# A helical minibinder against a Bacteroidota TonB domain

The target is a TonB C-terminal domain-containing protein from Bacteroidota.

Target sequence: MKKLKAIFILLFVASISLYAQNYDDPQNIDLQYNRDAEYPGGMNKFITDLWNSMSYTQEAIDTRVDGEIIISFDVGIDSIVSGVEIIYGLGFGIDEEVEKVLSKIKFIPALVEGKAVKMNLMLTVPIRVGPKSKLKK

Starting binder: QLESARAERAYSEFQQKLRDLLKSGEPLKEIFKRALEFYHEIVARANLSIEDKIRLLDILREFIDAVRAQ

This is the structural model for those sequences.
Amino acid sequence: MKKLKAIFILLFVASISLYAQNYDDPQNIDLQYNRDAEYPGGMNKFITDLWNSMSYTQEAIDTRVDGEIIISFDVGIDSIVSGVEIIYGLGFGIDEEVEKVLSKIKFIPALVEGKAVKMNLMLTVPIRVGPKSKLKK
Amino acid sequence: QLESARAERAYSEFQQKLRDLLKSGEPLKEIFKRALEFYHEIVARANLSIEDKIRLLDILREFIDAVRAQ
Repeated sequence: MKKLKAIFILLFVASISLYAQNYDDPQNIDLQYNRDAEYPGGMNKFITDLWNSMSYTQEAIDTRVDGEIIISFDVGIDSIVSGVEIIYGLGFGIDEEVEKVLSKIKFIPALVEGKAVKMNLMLTVPIRVGPKSKLKK
Repeated sequence: QLESARAERAYSEFQQKLRDLLKSGEPLKEIFKRALEFYHEIVARANLSIEDKIRLLDILREFIDAVRAQ
């Protein structure tokens, strides 16, 4: 078993790392306006729209997959989702389907003092597959 | 200045929660799930700037990468 001391040291060292994309653009009249990256209609709508776009393998349906997938992705200043990563997947073809659906979705970019910046999002998505779920062709 | 103190407290709290989580003996999925829950709880409570949220998420990503490397 590898020693956990290296992880503690890594976490301690990582705590001093700071990264910011703060632009001093003199043409930006809304310098105080700040916003997280968000989905049009809110994150509940994002989850609902994701679910409605998913189709599942017969195996996923037969298994009645009921769990959570942990995902990460970047929202670019152009609203495009990129850098999709499955942090912890469910298998049964679900991970690949989530990647496919996310690649077609657009978000509203984060703003820092009125300037669009790229922002990474990480979240847990519940997935419940049953007899009424759409079958992948 | 006040934002800096708030951010420092959030980072310290998050790192302590992550250290305690490593000692918990939980399965890998639970470790990642709980780490992400701690992140969202802190973000919801601490009123952090976007830059500080990004920094806090970077800490989470480094934690995930380090745990995977074991």

All structures and effects described here are computed rather than measured, with each outcome drawn from a comparison of predicted interfaces.

## Helix 3 and its neighbours

The first variant combines Q15H and K23I in helix 1 with E51Q and K53R in helix 3, and predicted affinity falls sharply. Neither helix 1 position holds a steady contact. Q51 only grazes target V112, and R53 keeps the salt bridge to target D36 but no longer packs against it. The binder also shifts, so the helix 3 pair is the likelier cause.

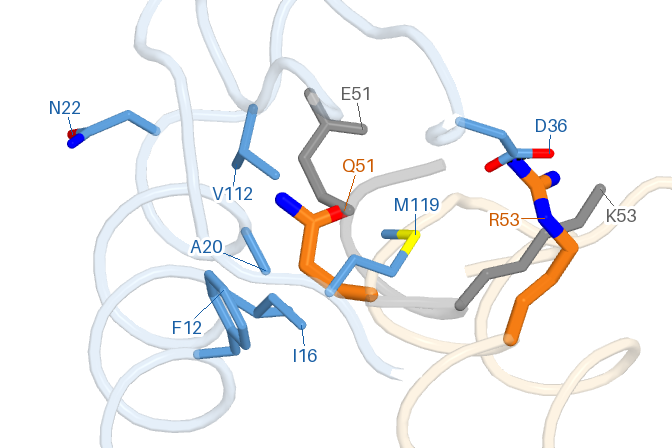
E51Q and K53R near target D36, V112 and M119, with old side chains in gray, new ones in orange and target residues in blue. Here and below, any dashes link polar atoms that lie close in one sampled model; the text goes by what most predictions agree on, which may be fewer bonds.

With L36V in helix 2 and R61H and I64V in helix 3, the modelled interface improves. Both valines retain their predecessors' contacts, V36 with target M122 and L123, and V64 with target I87 and M122. H61 gives up arginine's bonds to target S72 and E85, instead hydrogen-bonding to target N120 and packing on it and M122. Compact side chains may sit better against these strands, though no substitution can be credited alone. This variant becomes the running best.

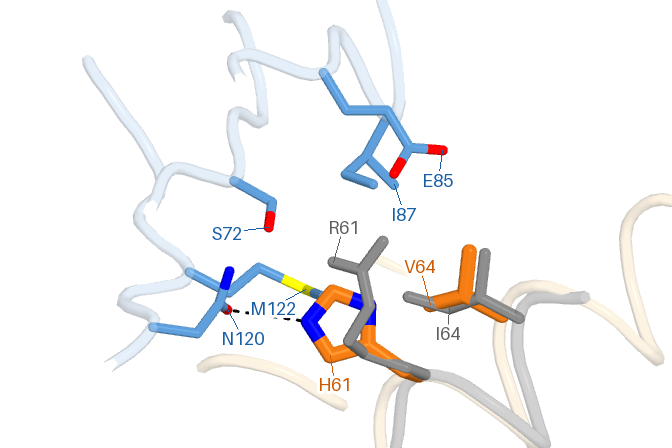
R61H and I64V beside target S72, E85, I87, N120 and M122.

K29V, K53R, L57Y and H61Q together bring a steep drop in predicted affinity. Y57 gains a hydrogen bond to target S72 and broader packing, and R53 packs on target M119. However, Q61 loses the bond to target N120, V29 no longer reaches target E68, and the binder moves, taking L28 off target Y88. The local gains apparently cannot offset this disturbance.

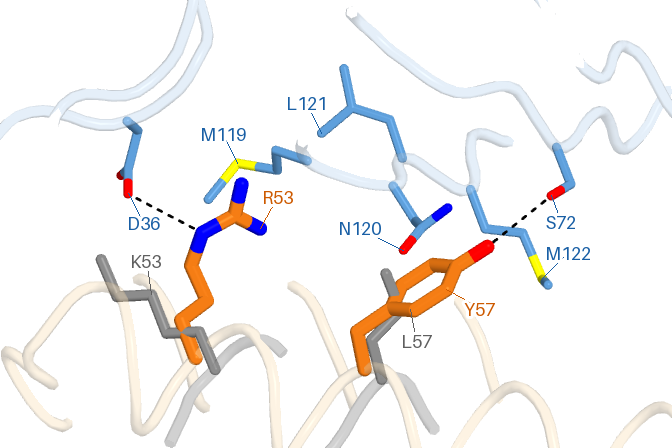
L57Y and K53R with target D36, S72 and M119 to M122.

## Helix 2 and the surface around target Y88

The next variant carries K29Q, I54V and V64L, and the modelled interface deteriorates badly. Q29 hydrogen-bonds to target Y88 but leaves target E68, while L64 keeps the same partners as valine. In helix 3, the shorter V54 loses target M119. Binder L28 and E51 also lose their packing, suggesting looser contact at both ends of the site.

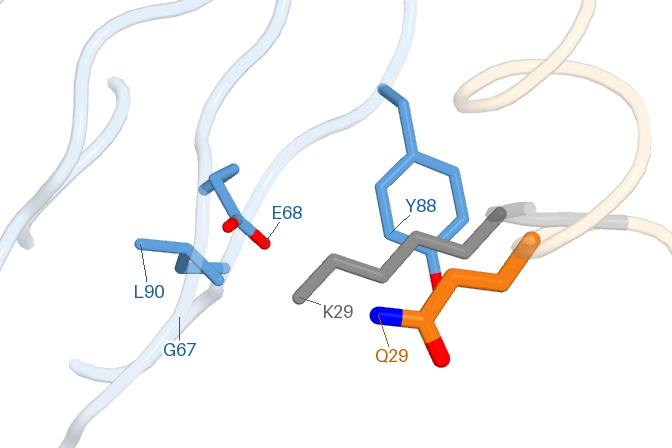
K29Q beside target E68 and Y88.

Predicted affinity again falls far for K29R, I54V and L57A. R29 hydrogen-bonds to the backbone of target E68 and stays on Y88. V54 and A57 scarcely reach the target strand carrying M119 and N120, and binder V64 loses target M122. Trimming two hydrophobic side chains plausibly leaves helix 3 underpacked.

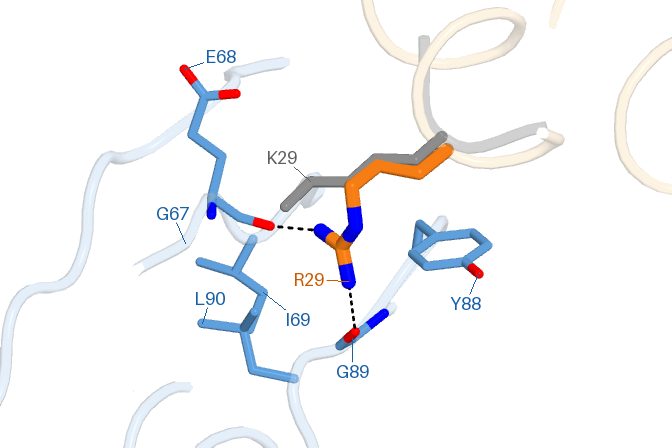
K29R near target E68, I69 and Y88.

## The two ends of helix 3

Combining L28Q, I50P, L60H and R68F causes a large deterioration, and the model cannot place the binder reliably. In the running best, L28 rests on target Y88, I50 on target R35, D36 and V112, and L60 on target M122. R68 forms a salt bridge with target E85 and hydrogen-bonds to the backbone of target I86 and I87. Phenylalanine can make none of those polar bonds, but with so much altered, the cause remains open.

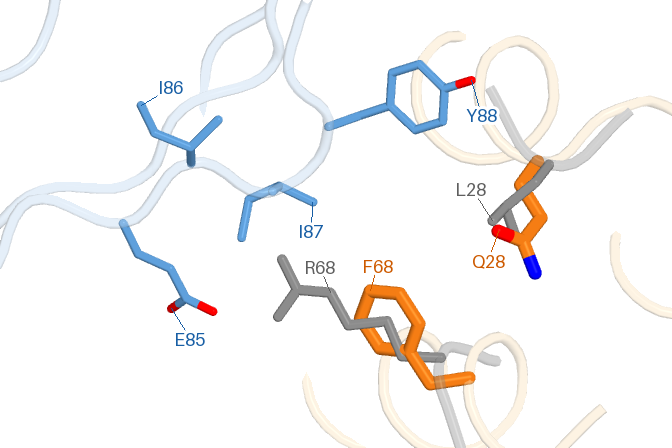
R68F and L28Q by target E85 to Y88, with the variant laid onto the earlier design's pose.

R68T alone also sends predicted affinity far down and leaves the binding position uncertain. Threonine is short and uncharged. The inference is that this end of helix 3 needs a long, positive side chain able to donate hydrogen bonds to the target strand at I86 and I87.

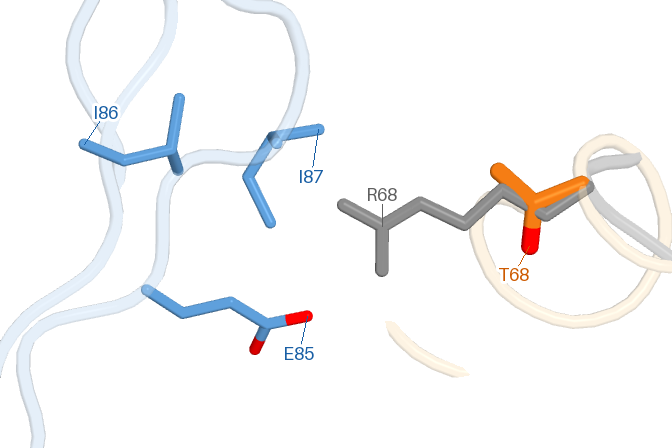
R68T opposite target E85, I86 and I87, with the variant superimposed on the earlier pose.

With I50S, K53Q and R68E, the modelled interface is far poorer, and again no dependable arrangement emerges. Serine removes hydrophobic bulk, glutamine cannot form the salt bridge to target D36, and glutamate would bring a negative charge toward target E85. Given the R68T result, losing the arginine may be explanation enough.

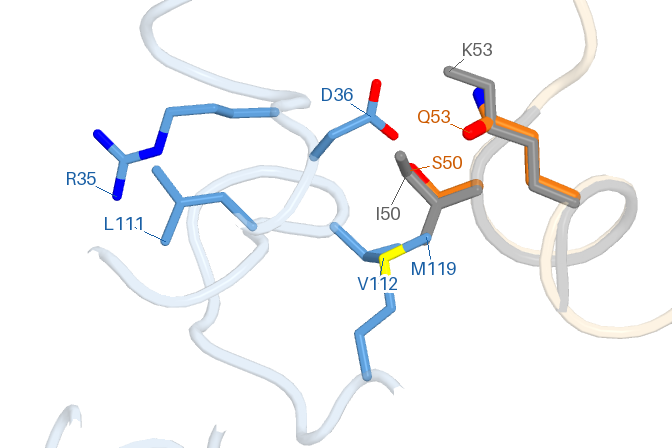
I50S and K53Q near target R35, D36 and V112, with the variant overlaid on the earlier pose.

## Packing across the target's strands

The single substitution K29F raises predicted affinity. Lysine at this helix 2 position packs on target E68 and Y88, and phenylalanine keeps both while also reaching target I70. Its ring probably covers this partly hydrophobic patch more fully. F29 is carried into the running best.

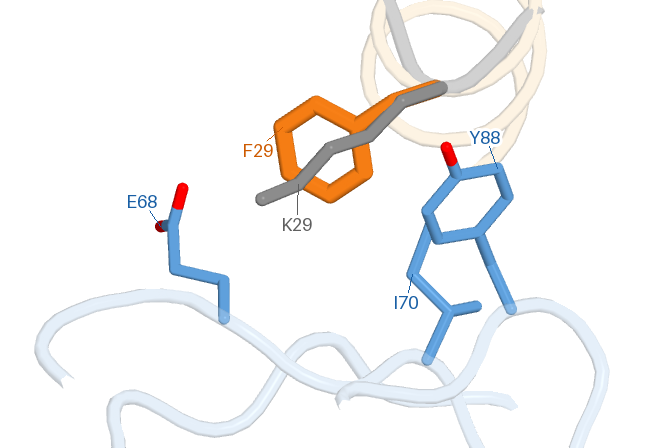
K29F with target E68, I70 and Y88, the old binder laid onto the new pose.

Adding H40Y, V43A, I50P and L57M improves the modelled interface further. In helix 2, Y40 preserves histidine's hydrogen bond to the backbone of target M122 and packs on target L123, which binder V36 releases. A43 has no steady contact. M57 extends from target N120 across L121 and M122, while P50 trades target D36 and V112 for N34 and keeps R35. Proline is often tolerated near the start of a helix, as here.

The wider strand packing may explain the gain, which comes even though binder E51 now lies near the like charge of target E113. All four substitutions enter the running best.

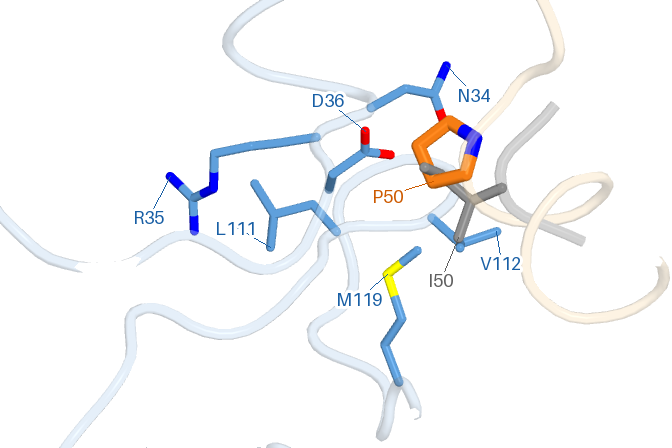
I50P beside target N34, R35, D36 and V112.

## The margins of the interface

Predicted affinity drops steeply with L28E, K33G and I54R. E28 barely meets target Y88. G33 loses lysine's packing and salt bridge with target E68, and binder F29 slips off target E68 and I70. R54 still packs on target M119, though binder K53 no longer does. Glycine may loosen helix 2, and arginine may suit the methionine poorly, but the effects cannot be separated.

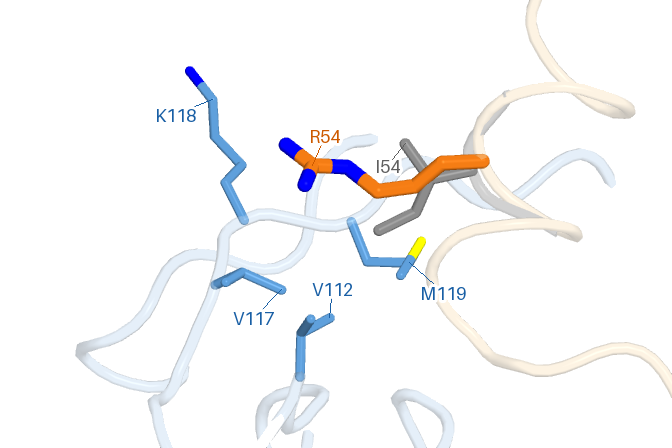
I54R near target V112, V117, K118 and M119.

A5E, L28E, N47G and P50I leave predicted affinity about level, so the running best is retained. Positions 5 and 47 make no steady contact. E28 packs on target Y88 this time, suggesting that L28E alone does not account for the previous loss. I50 contacts target R35, D36, V112 and M119, while binder I54 loses M119. Proline thus appears dispensable to the earlier gain.

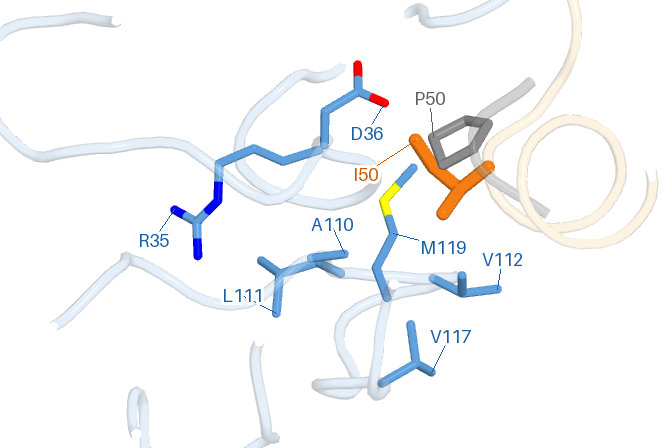
P50I with target R35, D36, V112 and M119.

The reversion F29K makes no appreciable difference to the modelled interface. Lysine gives up target I70, but stays on Y88 and now forms a salt bridge with target E68. That bridge may compensate for the ring, so phenylalanine's advantage seems to depend on the surrounding design. The running best keeps F29.

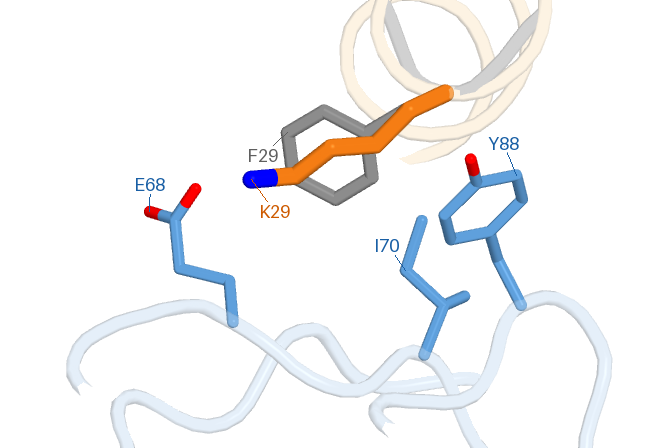
F29K beside target E68, I70 and Y88.

For F32L in helix 2, predicted affinity holds steady. Leucine packs on target I87 and Y88 just as phenylalanine does, so the position seems to need hydrophobic contact more than an aromatic ring. The substitution is not carried forward.

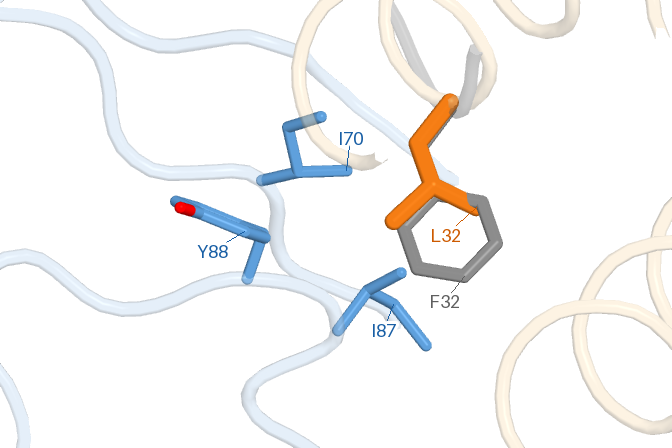
F32L against target I70, I87 and Y88.

When F32L is joined by S12A, E26L and E51A, the modelled interface is again essentially unchanged, and none is adopted. Positions 12 and 26 have no steady target partner, and L32 keeps its contacts. A51 still packs on target V112 and removes the negative charge near target E113. The lack of a gain suggests that this repulsion costs little.

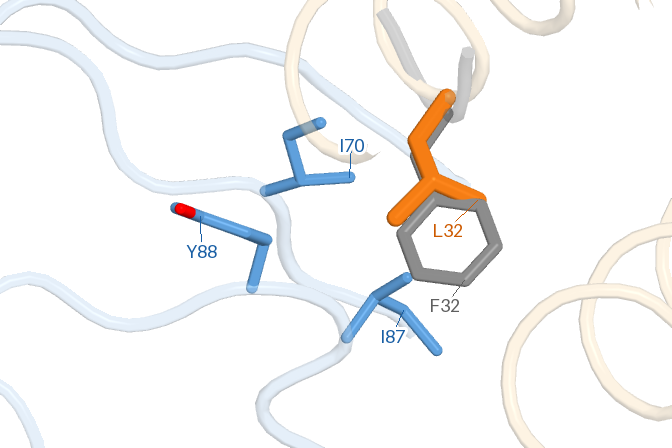
F32L in this combined variant, with target I70, I87 and Y88.

V36I, P50W, E51V and K53R lower predicted affinity. I36 adds contact with target I70, and W50 spreads over target R35, D36, V112 and M119. Yet V51 leaves the target, R53 retains only its salt bridge to target D36, and binder I54 and M57 lose target M119 and N120, respectively. The bulky tryptophan may displace its neighbours, although K53R also appears in two earlier losses.

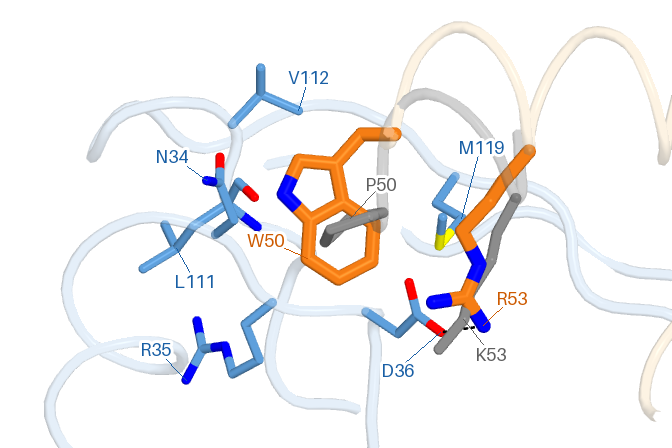
P50W and K53R near target R35, D36, V112 and M119.

## The acidic patches at target E68 and E85

With K33Y, predicted affinity neither rises nor falls appreciably, and the running best keeps lysine. Tyrosine forgoes the salt bridge to target E68 but still packs on that residue, and also touches target F8 and T124. Packing can apparently stand in for charge here, an option that glycine lacks.

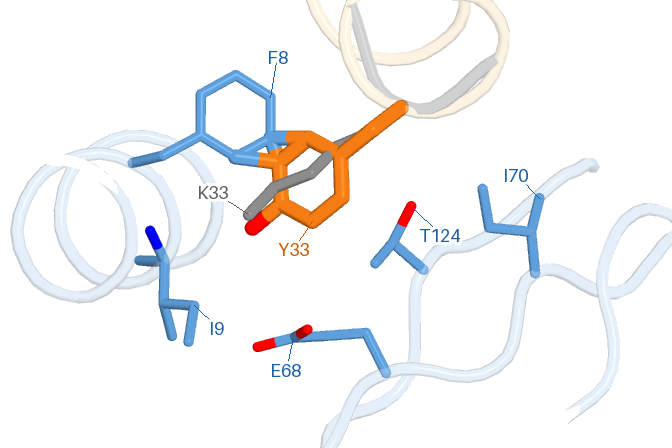
K33Y with target F8, E68 and T124, the old binder laid onto the new pose.

The modelled interface deteriorates severely under F29I, F32Y, Y40R and R68E. I29 and Y32 hold only target Y88, and R40 loses both the backbone bond to target M122 and the packing on L123. The binder's new E68 makes none of arginine's polar bonds and just brushes target I87. This agrees with the earlier losses at binder position 68, though helix 2 is weakened too.

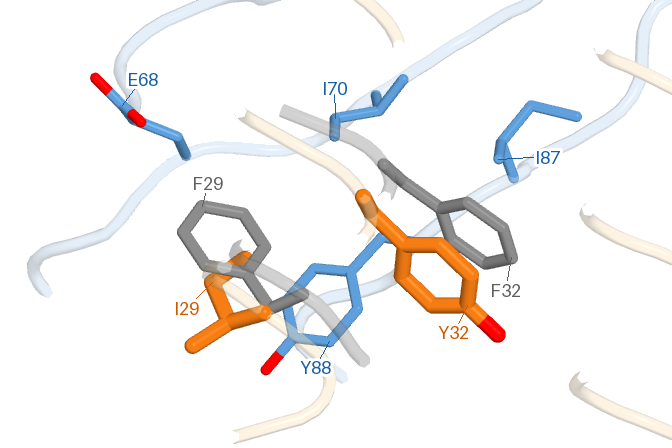
F29I and F32Y beside target E68, I70, I87 and Y88.

F29K, D52N and R68K together leave predicted affinity much as it was, and are not carried forward. K29 again pairs with target E68, and position 52 has no steady contact. K68 lacks the salt bridge to target E85 but keeps the hydrogen bonds to the backbone of target I86 and I87, and packs on I87. Those backbone bonds therefore seem more important than the salt bridge.

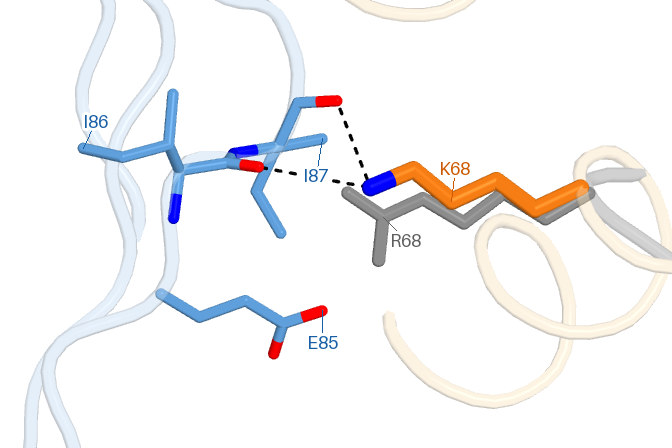
R68K facing target E85, I86 and I87.

## What the target asks of a binder

The best design overall carries K29F, L36V, H40Y, V43A, I50P, L57M, R61H and I64V. Its interface is modelled with confidence, and its predicted affinity is far above that of the starting binder.

Final binder: QLESARAERAYSEFQQKLRDLLKSGEPLFEIFKRAVEFYYEIAARANLSPEDKIRLMDILHEFVDAVRAQ

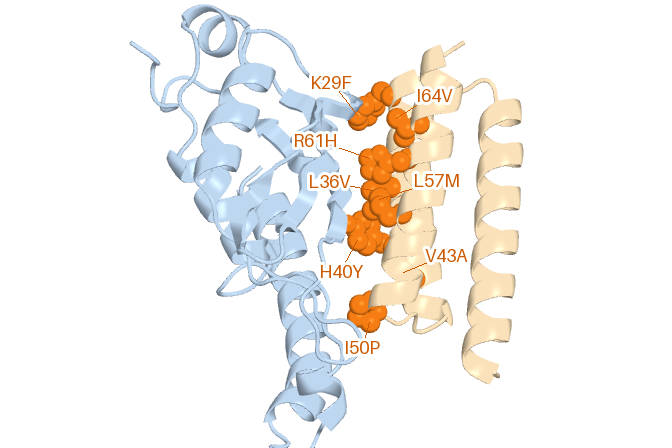
The final complex, with the target in pale blue, the binder in pale orange and side chains that differ from the start as orange spheres.

The predictions favor a long, positive side chain at binder position 68, arginine or lysine, bonded to the backbone of target I86 and I87. Threonine there is very costly even alone, and every variant with glutamate or phenylalanine fares badly.

In the centre, they favor hydrophobic cover for target M122 and its neighbours, supplied by binder V36, M57, L60 and V64, with I54 on target M119. Binder Y40 and H61 combine packing with hydrogen bonds to this same strand. These preferences come from grouped substitutions, so their individual weights are uncertain.

The margins allow more choice. Near target E68, I87 and Y88, the models accept phenylalanine or lysine at binder position 29, phenylalanine or leucine at 32, and lysine or tyrosine at 33. At the start of helix 3, proline or isoleucine serves at 50, with K53 paired to target D36.

Arginine at binder position 53, valine or arginine at 54, alanine at 57, glycine at 33 and tryptophan at 50 appear only in poorer variants. None is tested alone, but the predictions favor avoiding them, along with any new contact that comes at the expense of neighbouring packing.